The binder covers a loop-rich surface of a GFA family protein from Pseudomonadota, where exposed tryptophans and methionines lie among polar side chains and open backbone. It is a helical minibinder of 65 residues. All structures and outcomes here are computed, with each effect judged by comparing predicted interfaces, and nothing is measured.

Target sequence: MMTIKGSCHCGATRFSIDVEPASLTQCTCSICSKGGALWAYYKPEDVRIEPQTSNATYRWQSMMVEHNFCPTCGCITYNRSPSWVDMKPDLANPQLSVNARLFDDYDISGLPVQVLDGKNLCRACATRTERGLHAGQSRQARPPQAYEAGRWHRLLFAF

Starting binder: QRPVYSKREKIEIVRELLRLLMEGEPEAAKAVAREKQFTLDDLRDVSDDFEPQVGIPVAQLIESQ

Each round makes swaps in the binder and compares the result with the reference, meaning the best design so far.

Round 1 swaps L21→W and G24→Q, and predicted binding is reduced. In the reference, binder L21 rests on target W84, while loop residue G24 grazes target P89. The variant has no reliable pose, so its contacts are unknown. Tryptophan may crowd W84, or the loop may need glycine's flexibility.

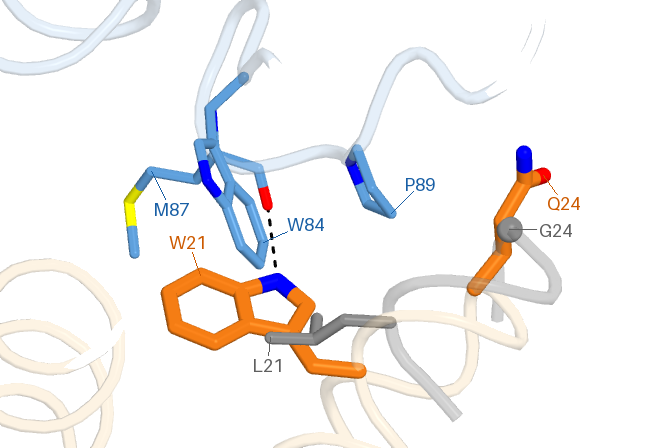
L21→W and G24→Q near target W84, M87 and P89, with old side chains gray, new ones orange and target residues blue, as in all the close-ups. Dashes in these pictures mark polar contacts in a single prediction; only those that persist from model to model count as bonds in the text.

With L18→R and E63→L, round 2 is expected to give a much weaker binder. Binder L18, in helix 1, lies against target M64, whereas E63 only brushes target Y147, R151 and W152. No convincing pose emerges. Putting a charge against methionine is the likelier problem, though the swaps are not tested separately.

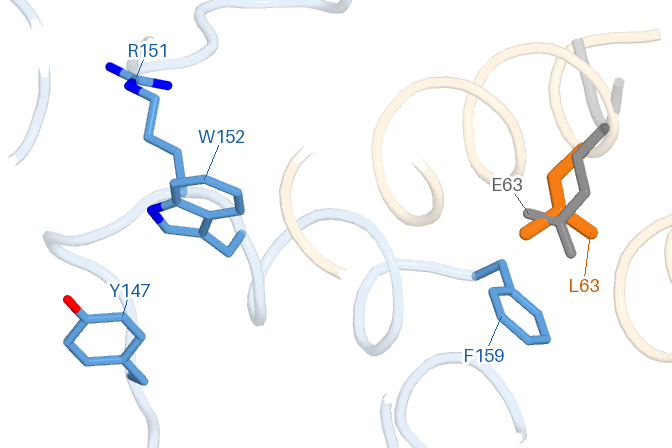
E63→L beside target Y147, R151, W152 and F159.

Round 3, L21→S with L61→F, scores below the reference. Serine gives up leucine's packing on target W84 and instead hydrogen-bonds to the backbone of target M87. Phenylalanine touches M87, as the leucine at 61 does. Binder M22 also loses target P82 and W84, so new contacts elsewhere may not make up for a less covered tryptophan.

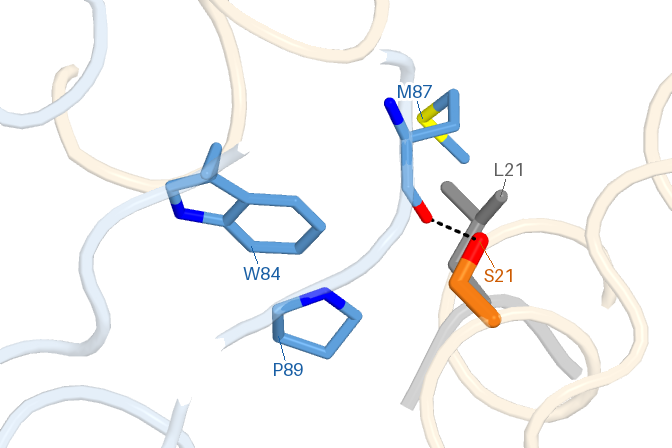
L21→S with target W84, M87 and P89.

In round 4, R15→Y and L43→F are expected to reduce affinity. Tyrosine keeps arginine's hydrogen bond to the backbone of target Q61 and also engages its side chain. Position 43, in helix 3, moves from target L121 to C122. Some neighbors gain contacts and others lose them, including binder F50 with target S62, so the contacts do not clearly explain the result.

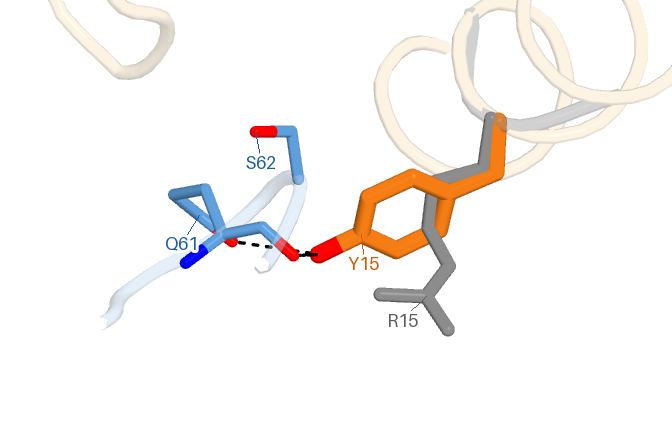
R15→Y near target Q61 and S62, with the old binder laid onto the new pose.

Round 5 pairs Q53→R with P57→I, which is predicted to be harmful. Both sit in helix 4. Binder Q53 packs against target S81 and hydrogen-bonds through its backbone to target W84, on which binder P57 rests. The variant cannot be placed with confidence. Larger side chains may fit poorly here, and replacing proline could reshape the helix.

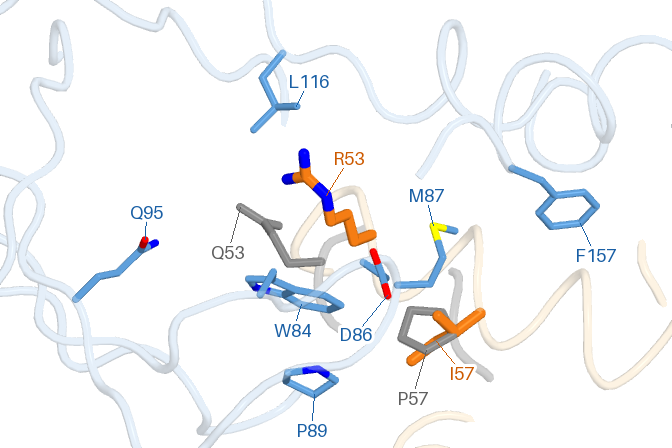
Q53→R and P57→I among target W84, D86, M87, P89 and Q95.

Round 6 brings L40→G and D48→S in helix 3, and predicted binding is improved. L40 has no steady target contact, and glycine only skims target C122 and C125. Serine drops aspartate's side-chain hydrogen bond to target S30, but its backbone still bonds to that residue and now pairs with the S30 backbone too. The pose shifts: binder R44 and S47 settle onto target K119, while L43 and S47 leave target L121. Smaller side chains may let the helix reseat. Both swaps join the reference.

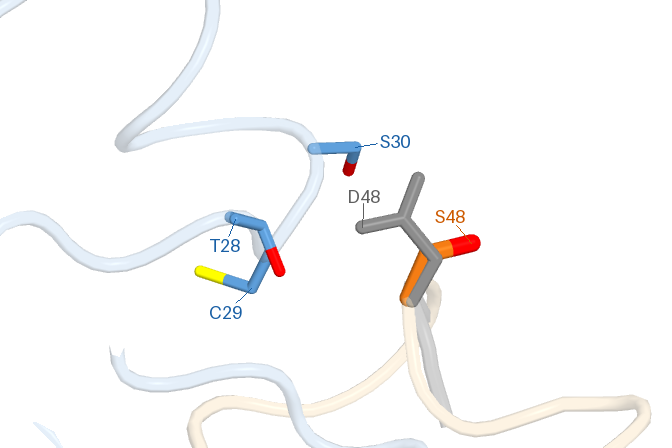
D48→S by target T28, C29 and S30, with the old binder laid onto the new pose.

R15→K and D41→A, in round 7, are expected to enhance affinity. In the shifted pose, binder R15 hardly reaches target Q61, and lysine does no more. D41 has only glancing contact with target C125 and A126, and alanine has no steady partner. The contacts do not explain the gain, although alanine generally suits a helix better than aspartate. Both swaps are kept.

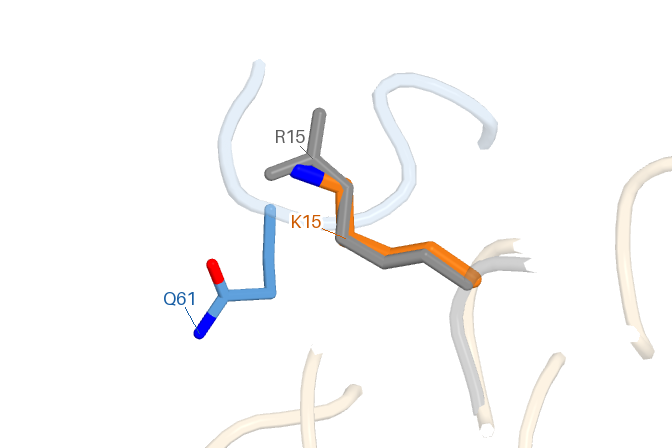
R15→K beside target Q61.

Round 8 tries L18→I and R44→H and yields a weaker predicted binder. Isoleucine packs on target S62 instead of M64. Arginine lies along target K119 and C125, but the shorter histidine only brushes target K119 and N120. Lost reach at 44 and a lost nonpolar partner at 18 could each contribute.

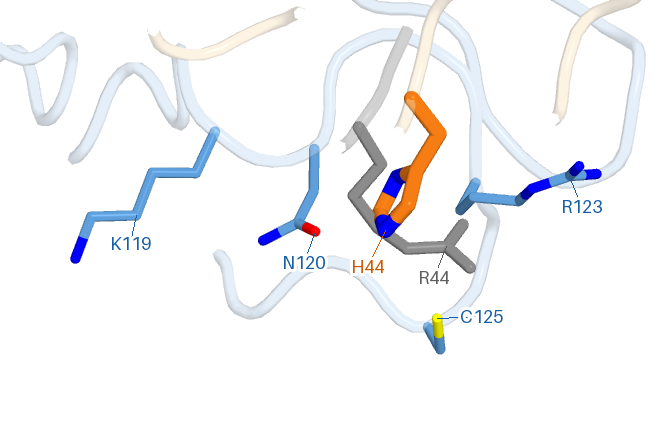
R44→H near target K119, N120, R123 and C125.

Round 9 combines K15→R, L21→M and I56→F, and it scores far below the reference. Arginine hydrogen-bonds to the backbone of target Q61, and methionine keeps target W84 but loses M87. Where binder I56 touches target L121, phenylalanine spreads across L116, L121, C122, W152 and L156. Meanwhile binder R44 and S47 lose their packing on target K119. The ring's wider contact may come at the expense of helix 3, but no swap can be singled out.

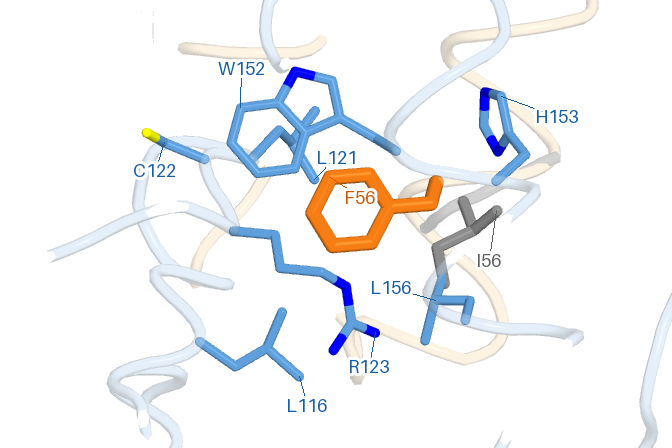
I56→F among target L116, L121, C122, W152 and L156.

For round 10, the swaps are S47→D and V54→S, and predicted binding falls sharply. Binder S47 sits against target G118 and K119, and V54 against target M64 and P82. The variant has no dependable pose. Aspartate may be awkward so near the target backbone despite the nearby lysine, while serine removes nonpolar packing.

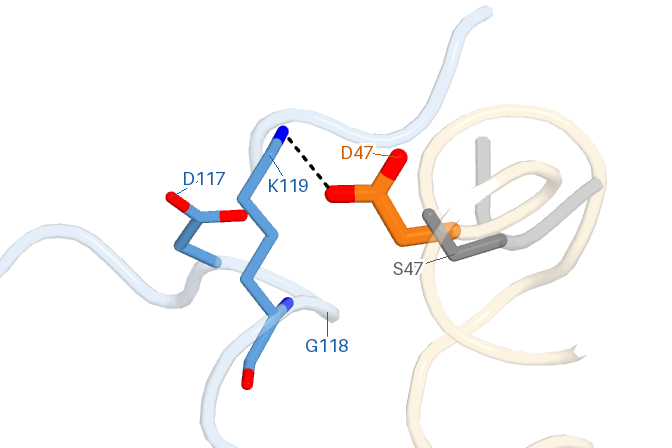
S47→D next to target D117, G118 and K119.

Round 11 makes S47→G, S48→Q and I56→F, and the result is expected to be a stronger binder. Glycine only grazes target G118 and K119, while glutamine takes up packing on K119 and keeps the backbone pairing with target S30. Phenylalanine leaves target L121 for W152 and F157, a natural aromatic match. Since I56→F also appears in round 9, its value may depend on the surrounding residues and where the ring lands. All three swaps carry forward.

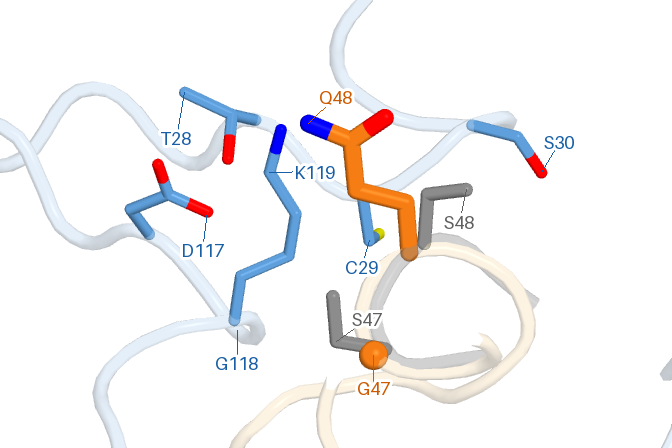
S48→Q and S47→G between target T28, C29 and S30 and target D117, G118 and K119.

In round 12, F50→W, P52→L and A59→L are predicted to be very harmful. Binder F50, in the loop before helix 4, packs on target Q61 and S62. P52 nestles among target C27, C29, L116, L121 and W152, and A59 meets target L121 and C122. Every swap adds bulk, so crowding is a plausible reason that no trustworthy pose appears.

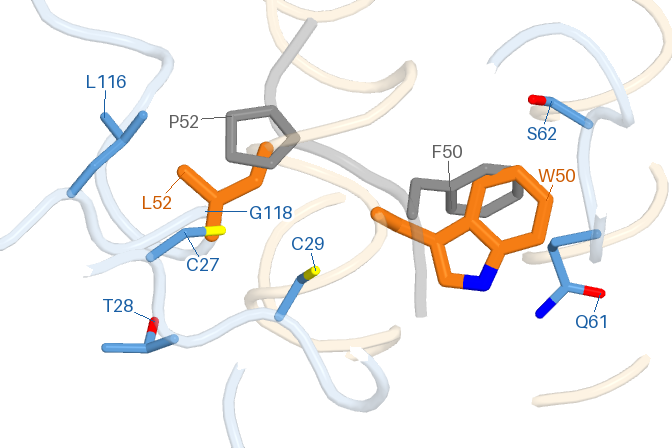
P52→L and F50→W near target C27, C29, Q61, S62 and L116, with the variant laid onto the earlier design's pose.

Round 13, with Q48→Y, E51→R and P57→W, is expected to give a far weaker binder. In the reference, loop residue E51 hydrogen-bonds to target W60 and H67 and packs against V65. Arginine reverses the charge and cannot accept hydrogen bonds as a carboxylate does. The other swaps put large rings where the binder meets target K119 and W84. With the pose uncertain, any of them could be responsible.

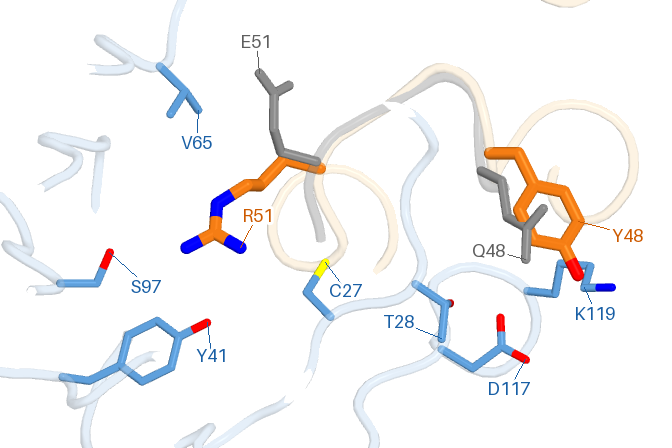
Q48→Y and E51→R near target C27, T28, Y41, V65 and K119, with the variant laid onto the earlier design's pose.

D49→I, F50→E and P57→V make up round 14, and predicted binding is greatly reduced. Binder D49 hydrogen-bonds through its backbone to target Q61, beside the packing of F50. No credible pose results. A branched residue at 49 might distort the turn into the loop, glutamate trades an aromatic face for a charge, and the proline on target W84 is again removed.

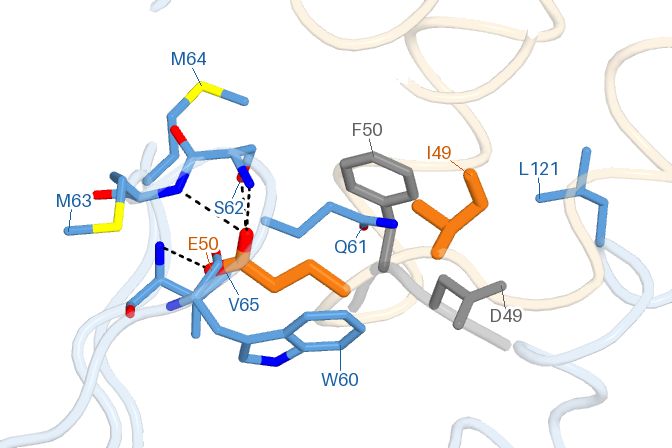
F50→E and D49→I along target W60, Q61, S62, M64 and V65.

Round 15 swaps E51→M and F56→N and scores well below the reference. Methionine packs on target C32 and V65 but loses the hydrogen bonds to W60 and H67. Asparagine leaves target W152 and F157 and merely skims L121. The likely lesson is mismatched chemistry, with a nonpolar residue at a polar site and a polar one at an aromatic site.

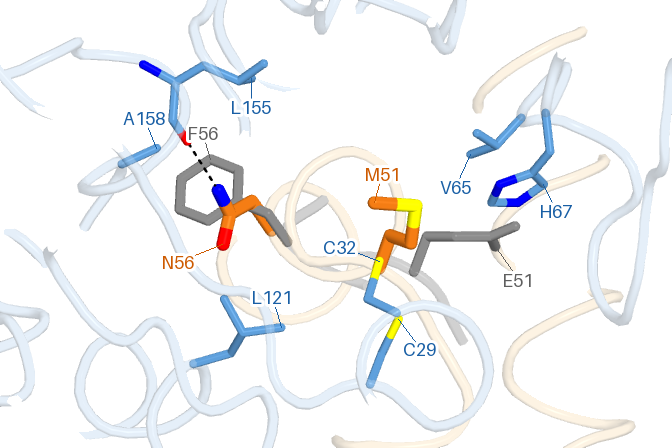
E51→M and F56→N with target C32, V65, H67 and L121.

In round 16, K30→E, E51→S and E63→I are expected to reduce affinity greatly. Binder position 30, in helix 2, hardly touches target M87 with either charge. Serine loses target W60 and H67 and just grazes V65. In this reference, binder E63 hydrogen-bonds to the backbone of target R123 and A124, which isoleucine's side chain cannot do, and it packs on target C125 and R128 instead. The pose shifts, plausibly because both glutamate anchors are gone.

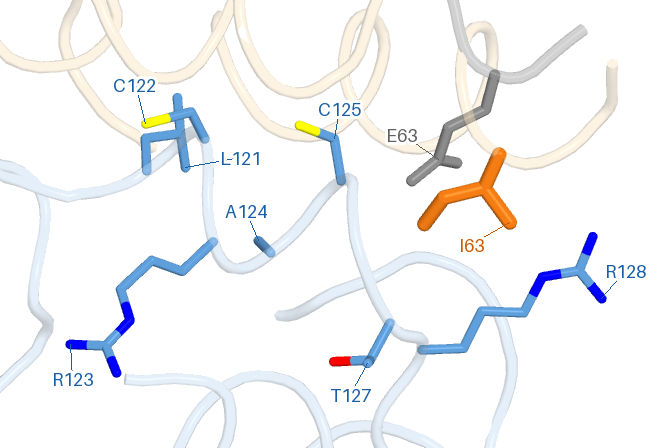
E63→I beside target C122, R123, A124, C125 and R128.

The best design overall comes from round 11 and has a confidently predicted interface. It scores far above the start and differs from it by R15→K, L40→G, D41→A, S47→G, D48→Q and I56→F.

Final binder: QRPVYSKREKIEIVKELLRLLMEGEPEAAKAVAREKQFTGADLRDVGQDFEPQVGFPVAQLIESQ

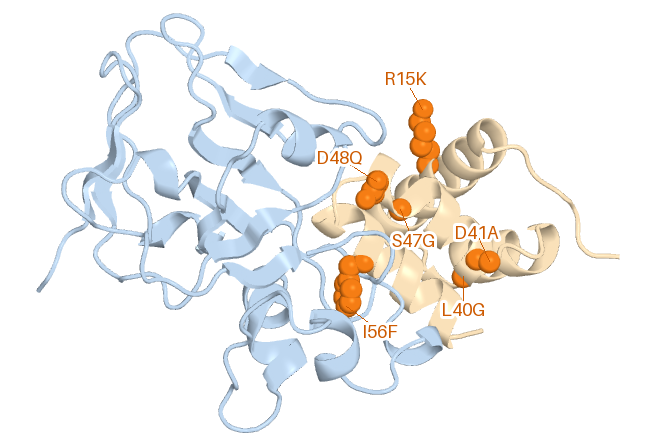
The whole final complex, with the target pale blue, the binder pale orange and the side chains that differ from the start as orange spheres.

Because swaps always come in groups, what this target wants from each position remains an inference. The predictions favor nonpolar cover for target M64, W84 and M87, supplied by binder L18, L21, M22, V54, P57 and L61. They favor compact residues at binder P52 and A59, phenylalanine at 50 against target Q61 and S62, and phenylalanine at 56 where it can meet target W152 and F157.

On the polar side, they favor glutamate at binder 51 to accept hydrogen bonds from target W60 and H67, and glutamate at 63 for the backbone of target R123 and A124. In helix 3, the preferred combination has small residues at 40, 41 and 47, with R44 and Q48 reaching target K119 and the backbone at 48 pairing with target S30.

The predictions argue against charged or small polar residues on the nonpolar patches, extra bulk around the loop and the start of helix 4, and replacing E51 or either proline in that helix. They also caution against choosing a swap just because it adds contacts, since the rest of the binder must still sit well on the target.